# Antibody Fv variants against ribosomal protein uL24

Target, large ribosomal subunit protein uL24 of Mycobacterium ulcerans: MKVHKGDTVLVVSGKDKGAKGKVLQAYPERNRVLVEGVNRIKKHTAISTNQRGAKSGGIVTQEAPIHVSNVMVVDSDGKPTRIGYRVDEETGKRVRISKRNGKDIQA

Starting Fv: VH: QVQLVQSGAEVKKPGASVKVSCKASGYTFTDDSINWMRQAPGQGLEWMGWIFPGMRRTKYADKFQGRVTFTLDTSISTAYMELSRLRSDDTAVYYCARGDLNLDGVVTYWGQGTLVTVSS VL: DVVMTQSPLSLPVTLGQPASISCRSSQSLLARNGDNFLHWYLQKPGQSPQLLIYKASNRFSGVPDRFSGSGSGTDFTLKISRVEAEDVGVYYCMQDLEDPFTFGQGTKLEIK

Structure prediction before any mutation:
């Protein structure tokens, strides 16, 4: 899956179209990602009561996963890009770069 | 001076395929999308899908899924739309248009259109 | 699919008079960020469409200030403060919030 945790992505369709957010979690087997501030839904959670009778839980709003086809990785200029690679001379590992501007995807 | 210049008119028989070209200039081809629309004679506009040259990603409207293919030649800043198994009701003017990502994909500049006539 | 309904479909206007075109969508075009993904195009006779107004109310570059857009959610309006001869053509609203992107039927503006 080309989208990784920590990438900034642009939402390209649906009610969150135009939003940019950081990928909080990637789910490669389902081709889905959890994006900060995107696809927030109401979720019913267990209500709990602390020792003083205060209640927590109930209906909360949280991000839900969206399909990777609805997002595009953006580069350091905030623009959608294809992913290229360079070899880091110190580690020998491949580092993802923007094919658009030549800079690292995650600085 | 953004320009999208399309290939010339075509006449096809039912069952054939057509490939329309769209050459872009005046902007960085890989920064934005190319949208494809068509307009049957005397009728309104219909969106067929988009391609992002920079990402080589496509979206096809369900109506055209399985019959339409969008391709690219980035070396000449050109997008292509191929429609197969043509029918007489595919007779239309086909347009390419730039989707401007700085405006969240809004379709801005259109090509001049390519008339495709399908007749027996 | 989001259905886009324009009214009127035919709009004869006296030169120099105002004109108004309505577009209604079958579901809200208001994105969570506050933008309305509703755009207006003019197709002059024999030409390809050209963008007039994007995101409901923003005038595109080079479009005369006699054109304005308003509305939000499901109801949108394009206004021409004083119709000129060059404004003749078919006006389309379009939504690009939900796939497939869809257009209204068109409003043919002509000088009477």
């Amino acid at each position: 899956m080309k989208v990784h945790k920590g990438d900034t992505v642009l939402v390209v369709s649906g009610k969150d179209k135009g939003a940019k957010g950081k990928v909080l979690q990637a789910y490669p087997e389902r081709n889905r990602v959890l994006v900060e501030g995107v696809n927030r839904i109401k979720k019913h959670t267990a209500i709990s009561t602390n020792q003083r009778g205060a209640k927590s839980g109930g209906i909360v709003t949280q991000e839900a996963p969206i399909h990777v086809s609805n997002v595009m990785v953006v580069d350091s200029d905030g623009k959608p890009t294809r992913i290229g690679y360079r070899v880091d001379e110190e580690t020998g590992k491949r580092v993802r770069i923007s094919k658009r501007n030549g800079k690292d995807i995650q600085a | 001076q953004v320009q999208l210049v399309q290939s010339g008119a075509e006449v096809k028989k039912p069952g054939a395929s057509v490939k329309v070209s769209c050459k872009a200039s005046g902007y960085t081809f890989t920064d934005d999308s190319i949208n494809w629309m068509r307009q049957a004679p005397g009728q309104g506009l219909e969106w067929m899908g988009w391609i992002f040259p920079g990402m080589r990603r496509t979206k096809y409207a369900d109506k055209f899924q399985g019959r339409v293919t969008f391709t690219l030649d980035t070396s000449i800043s050109t997008a292509y739309m191929e429609l197969s198994r043509l029918r007489s009701d595919d007779t239309a003017v086909y347009y390419c248009a730039r989707g401007d990502l700085n405006l969240d994909g809004v379709v801005t500049y259109w090509g001049q259109g390519t008339l495709v006539t399908v007749s027996s | 699919d989001v259905v886009m309904t324009q009214s009127p479909l035919s709009l004869p206007v006296t030169l120099g008079q105002p004109a108004s075109i309505s577009c209604r969508s079958s579901q809200s075009l208001l994105a969570r960020n506050g933008d309305n993904f509703l755009h207006w195009y003019l197709q002059k006779p024999g030409q390809s469409p050209q963008l007039l107004i994007y995101k409901a109310s923003n005038r595109f570059s080079g479009v005369p200030d006699r054109f304005s857009g308003s509305g939000s959610g499901t109801d949108f309006t394009l206004k021409i403060s004083r119709v000129e001869a060059e404004d003749v053509g078919v006006y389309y609203c379009m939504q690009d919030l939900e796939d497939p992107f869809t257009f209204g039927q068109g409003t043919k503006l002509e000088i009477k």

Binder residues carry H: or L: for the heavy or light chain, and target residues have no prefix. Numbering is sequential along each chain.

The site has two parts. The light chain meets a charged loop running from Gly14 to Lys17. The heavy chain covers a more hydrophobic patch around Met72 and Pro80, and hydrogen-bonds to the backbone of Ser69, Val71 and Arg82.

All structures and effects on binding here come from computation, not experiment. Each variant is made from, and compared with, the reference: the best design so far, initially the starting Fv.

## L:Arg32Glu

With L:Arg32Glu, the binder's predicted hold on the target loosens sharply. The CDR-L1 arginine forms a salt bridge with Asp16 and, despite their like charges, lies against Lys15, sharing a backbone hydrogen bond. The variant yields no reliable structure. Glutamate might suit Lys15, but it probably turns the attraction to Asp16 into repulsion.

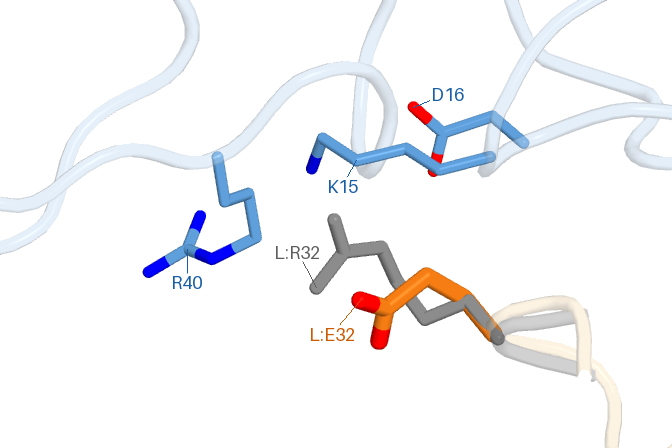
L:Arg32Glu beside Lys15, Asp16 and Arg40, with the old side chain gray, the new one orange and target residues blue. Only one of the repeated predictions is pictured each time, with dashes for its possible hydrogen bonds; some don't hold up in repeat predictions, and the text doesn't count them.

## L:Glu98Tyr

Provided L:Glu98Tyr is present, the hold is expected to stay about the same. The CDR-L3 glutamate only grazes Gly14 and Lys15, while tyrosine rests against Gly14. That contact appears to add little, and the change is not kept.

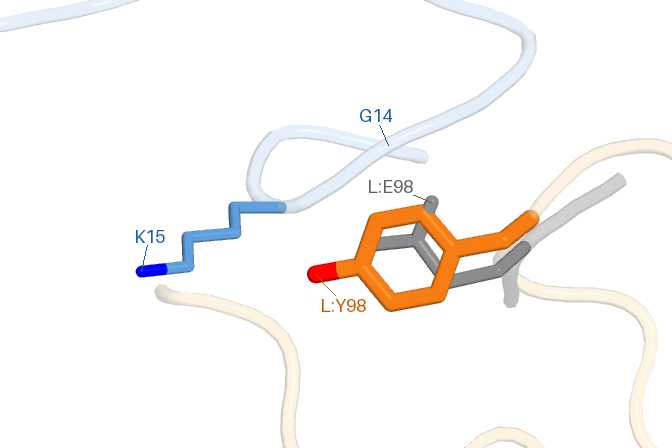
L:Glu98Tyr beside Gly14 and Lys15.

## H:Gly54Gln

H:Gly54Gln pushes predicted binding steeply downward. This CDR-H2 glycine makes a backbone-to-backbone hydrogen bond with Arg82, and the glutamine variant cannot be placed with confidence. The loop may need the close approach or backbone angles that glycine allows.

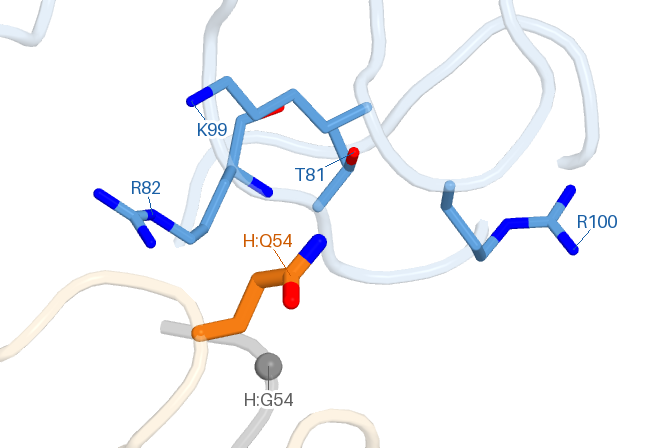
H:Gly54Gln with Thr81, Arg82, Lys99 and Arg100.

## H:Asn102Asp + L:Arg32Asp

The predicted call on H:Asn102Asp + L:Arg32Asp is greatly reduced binding. In the reference, H:Asn102 brushes Lys79 and L:Arg32 pairs with Asp16; the new contacts are uncertain. An acid facing Asp16 is again a plausible cost, but the two changes cannot be separated.

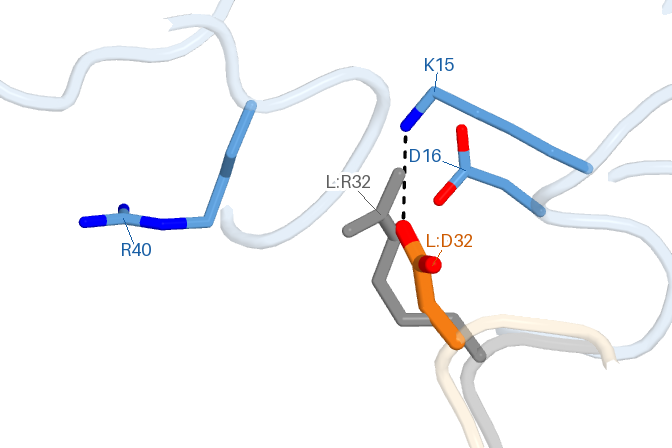
L:Arg32Asp with Lys15, Asp16 and Arg40.

## L:Asp96Ser

Computed affinity following L:Asp96Ser turns out lower. The CDR-L3 aspartate holds Lys17 through both a salt bridge and a backbone hydrogen bond. No dependable model of the variant emerges, but serine has no charge, so losing the bridge is a likely cause.

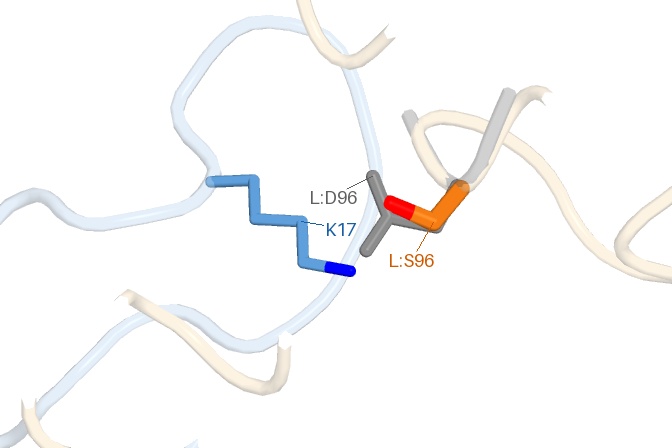
L:Asp96Ser beside Lys17.

## H:Gly54Trp + L:Phe37Trp

With H:Gly54Trp + L:Phe37Trp, the modelled hold loosens. H:Gly54 originally bonds to the Arg82 backbone, and L:Phe37 lies against Lys17. How the variant sits is unresolved, and either bulky indole could be crowding its surroundings.

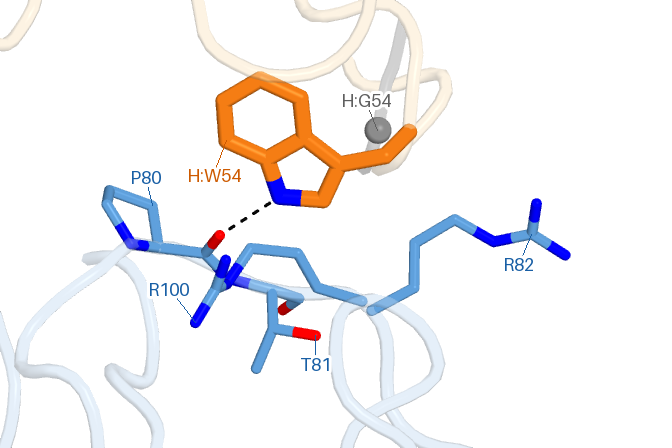
H:Gly54Trp with Pro80, Thr81, Arg82 and Arg100.

## H:Asp31Trp

When H:Asp31Trp is present, the hold is expected to loosen greatly. The CDR-H1 aspartate only skims Lys79 and Arg100, and the variant has no trustworthy placement. Such light contacts do not explain so large a loss, though longer-range attraction to those basic residues may matter.

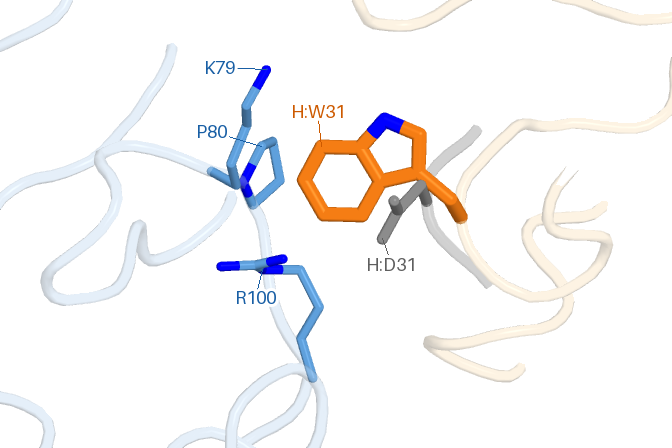
H:Asp31Trp with Lys79, Pro80 and Arg100.

## H:Arg56Trp + H:Arg57Tyr

H:Arg56Trp + H:Arg57Tyr nudges predicted binding slightly downward. H:Arg56 sits near the like-charged Arg82, whereas tryptophan packs against Lys2, Arg82 and Ile83. H:Arg57 hydrogen-bonds to the backbone of Ser69 and Val71, whereas tyrosine bonds to that of Val73 and leans on Met72.

Elsewhere, H:Met55 gains contact with Arg82, H:Leu101 reaches Met72, and H:Lys59 bonds to Ser69. These additions apparently fall just short of replacing what the arginines provide. The starting Fv remains the reference.

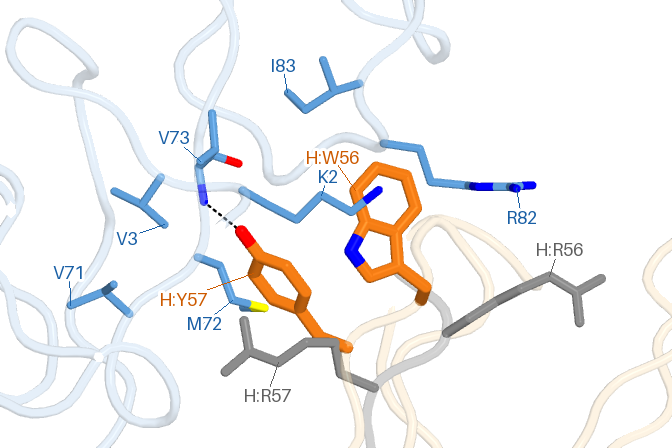
H:Arg56Trp + H:Arg57Tyr with Lys2, Val71, Met72, Val73, Arg82 and Ile83.

## H:Met55Trp + L:Leu97Gln

For H:Met55Trp + L:Leu97Gln, the prediction is reduced binding. H:Met55 nestles against Met72, Pro80 and Thr81, while L:Leu97 touches Gly14 and Lys17 and shares a backbone hydrogen bond with Gly14. The variant gives no reliable structure. Tryptophan may be too large, glutamine too polar, or both.

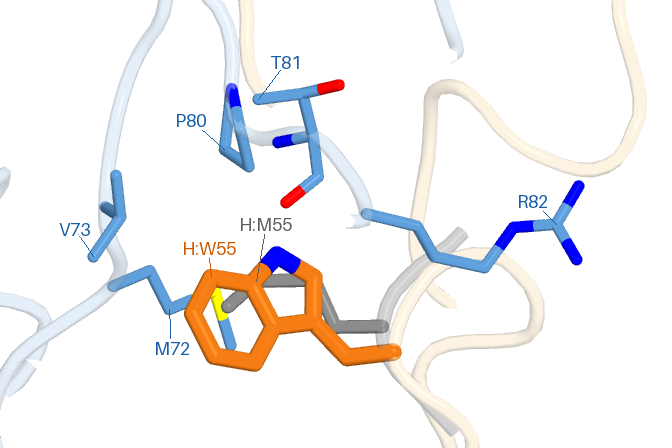
H:Met55Trp with Met72, Val73, Pro80, Thr81 and Arg82.

## H:Leu101Phe + L:Asp96Ser

Predicted affinity following H:Leu101Phe + L:Asp96Ser turns out higher. In CDR-H3, leucine packs only against Pro80, while phenylalanine spans Leu10, Lys79 and Pro80. L:Ser96 keeps the backbone hydrogen bond to Lys17 but gives up the salt bridge.

Since the serine alone is unfavorable in the same background, the gain probably comes from the ring covering more nonpolar surface. Both changes enter the new reference.

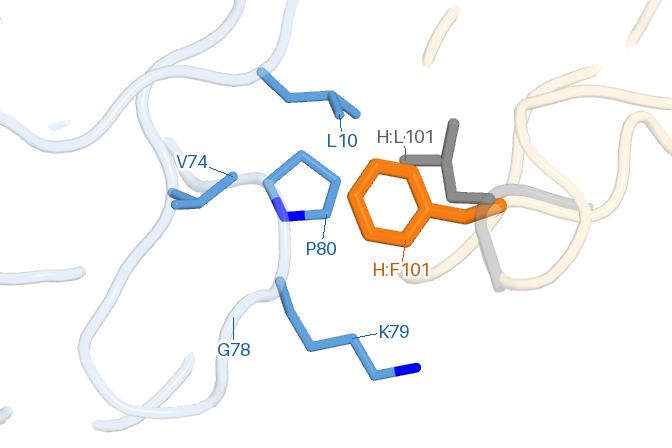
H:Leu101Phe with Leu10, Val74, Gly78, Lys79 and Pro80.

## L:Phe101Ala

With L:Phe101Ala, the predicted hold is essentially unchanged. This light-chain phenylalanine hardly reaches Lys17, and alanine makes no lasting target contact. A hydrogen bond from H:Asn102 to Lys79 also disappears. Neither contact seems important, and the reference stands.

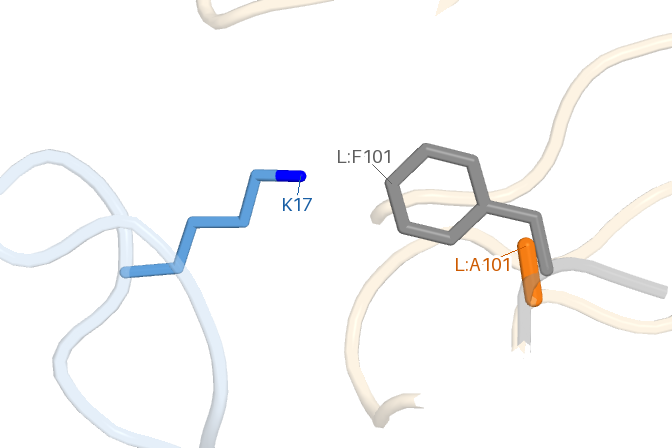
L:Phe101Ala beside Lys17.

## H:Gly105Phe

Provided H:Gly105Phe is present, the hold is expected to tighten. The CDR-H3 glycine has no persistent contact, while phenylalanine lightly touches Leu10, Val12 and Met72. Covering these hydrophobic side chains may be the benefit, though the contacts are faint and the H:Asn102 bond to Lys79 is lost. This variant becomes the reference.

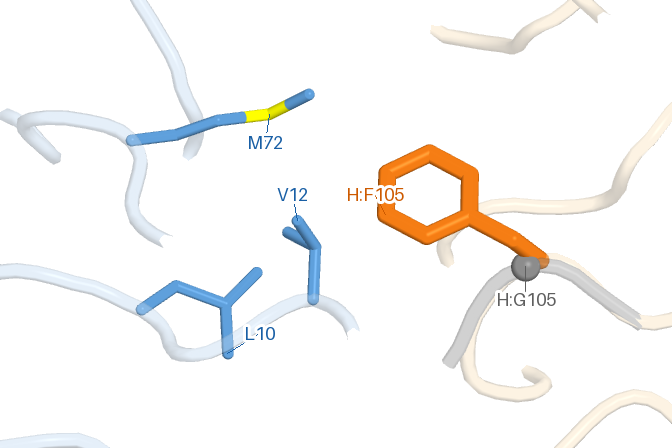
H:Gly105Phe with Leu10, Val12 and Met72.

## H:Met55Ala

H:Met55Ala pushes computed binding upward. Alanine keeps methionine's contacts with Pro80 and Thr81 but not Met72. Around it, H:Gly54 regains its backbone bond with Arg82 and H:Arg57 settles against Met72, while H:Trp50 loses Met72 and H:Phe101 loses Leu10. The smaller side chain may let CDR-H2 seat better. The change is carried forward.

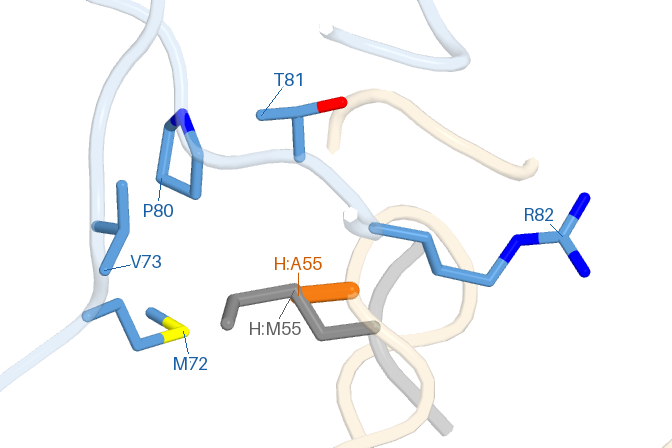
H:Met55Ala with Met72, Val73, Pro80, Thr81 and Arg82.

## H:Gly54Asn

The predicted call on H:Gly54Asn is reduced binding. Asparagine preserves the backbone bond with Arg82 and adds contact with Arg100. H:Asp31 also gains a salt bridge with Arg100 and contact with Lys79, and H:Trp50 returns to Met72.

However, H:Phe52 comes away from Pro80, H:Ala55 from Thr81 and H:Phe105 from Met72. A side chain here seems to disturb central packing in exchange for contacts at the rim. Glycine stays.

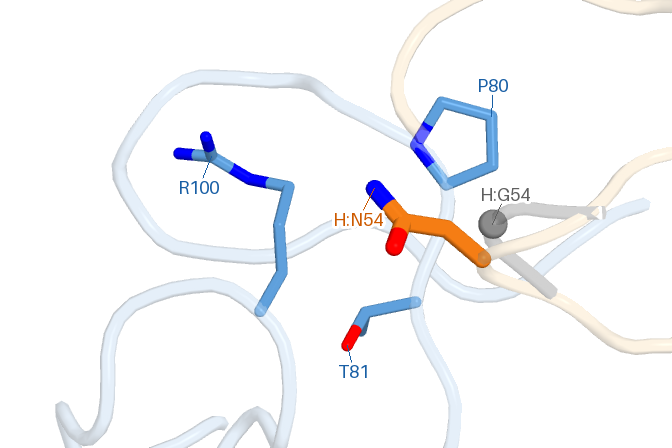
H:Gly54Asn with Pro80, Thr81 and Arg100.

## H:Asp104Thr

Modelled affinity following H:Asp104Thr turns out higher. The CDR-H3 aspartate only grazes Lys17 and Gly18, whereas threonine packs against Lys17, perhaps because its methyl group suits the lysine's hydrocarbon stem. H:Arg57 adds a bond to the Val68 backbone and contact with Ser69, and H:Phe101 recovers Leu10. This variant is the new reference.

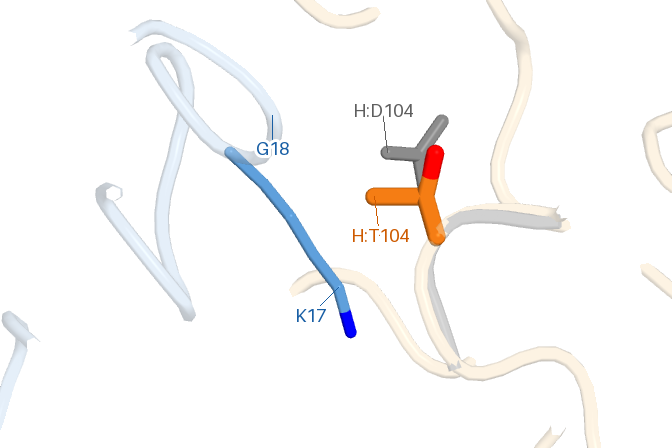
H:Asp104Thr beside Lys17 and Gly18.

## H:Gly54Leu + H:Arg57Thr

With H:Gly54Leu + H:Arg57Thr, the predicted hold loosens. In this reference the glycine only brushes Pro80, Thr81 and Arg82; leucine instead meets Arg100. Threonine retains arginine's contact with Met72, but loses its packing against Ser69 and its bonds to the backbone of Val68, Ser69 and Val71. H:Trp50 also replaces H:Phe52 against Met72. Either the lost bonds or the bulk at H:54 could be responsible, and neither change is kept.

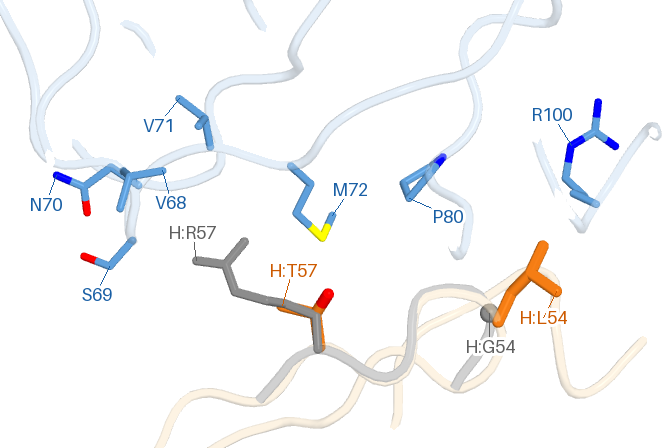
H:Gly54Leu + H:Arg57Thr with Val68, Ser69, Val71, Met72, Pro80 and Arg100.

## H:Met55Ala + H:Leu101Phe + H:Asp104Thr + H:Gly105Phe + L:Asp96Ser

The best design overall carries these five changes. It is predicted to bind far better than the starting Fv, with a confidently modelled interface.

Final Fv: VH: QVQLVQSGAEVKKPGASVKVSCKASGYTFTDDSINWMRQAPGQGLEWMGWIFPGARRTKYADKFQGRVTFTLDTSISTAYMELSRLRSDDTAVYYCARGDFNLTFVVTYWGQGTLVTVSS VL: DVVMTQSPLSLPVTLGQPASISCRSSQSLLARNGDNFLHWYLQKPGQSPQLLIYKASNRFSGVPDRFSGSGSGTDFTLKISRVEAEDVGVYYCMQSLEDPFTFGQGTKLEIK

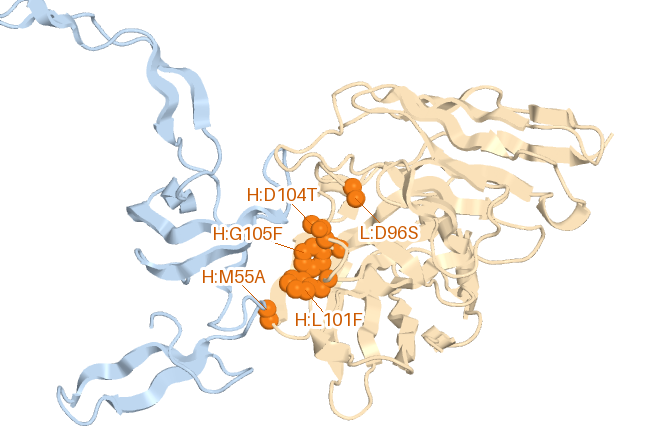
The final complex, with the target pale blue, the binder pale orange and side chains that differ from the start as orange spheres.

## What uL24 wants from a binder

The predictions favor aromatic cover over Leu10, Met72 and Pro80, supplied by H:Phe52, H:Phe101 and H:Phe105. Beside Pro80 and Thr81 they favor small residues, H:Gly54 and H:Ala55. Long hydrogen-bond donors suit the stretch from Val68 to Val71, where H:Arg57 and H:Lys59 reach the backbone.

On the charged loop, they favor L:Arg32 opposite Asp16, with H:Thr104 and L:Phe37 packed against Lys17. L:Ser96 and L:Leu97 add backbone hydrogen bonds to Lys17 and Gly14, although nothing shows serine to be better than the original aspartate.

The predictions argue against an acid at L:32, tryptophan at H:31 and replacing H:Gly54, where every substitution tried, alone or paired, fares worse. Both variants lacking H:Arg57 also fall behind, though each carries a second change. Added bulk is favored where CDR-H3 meets the hydrophobic patch, and brings no predicted gain at the other positions tried.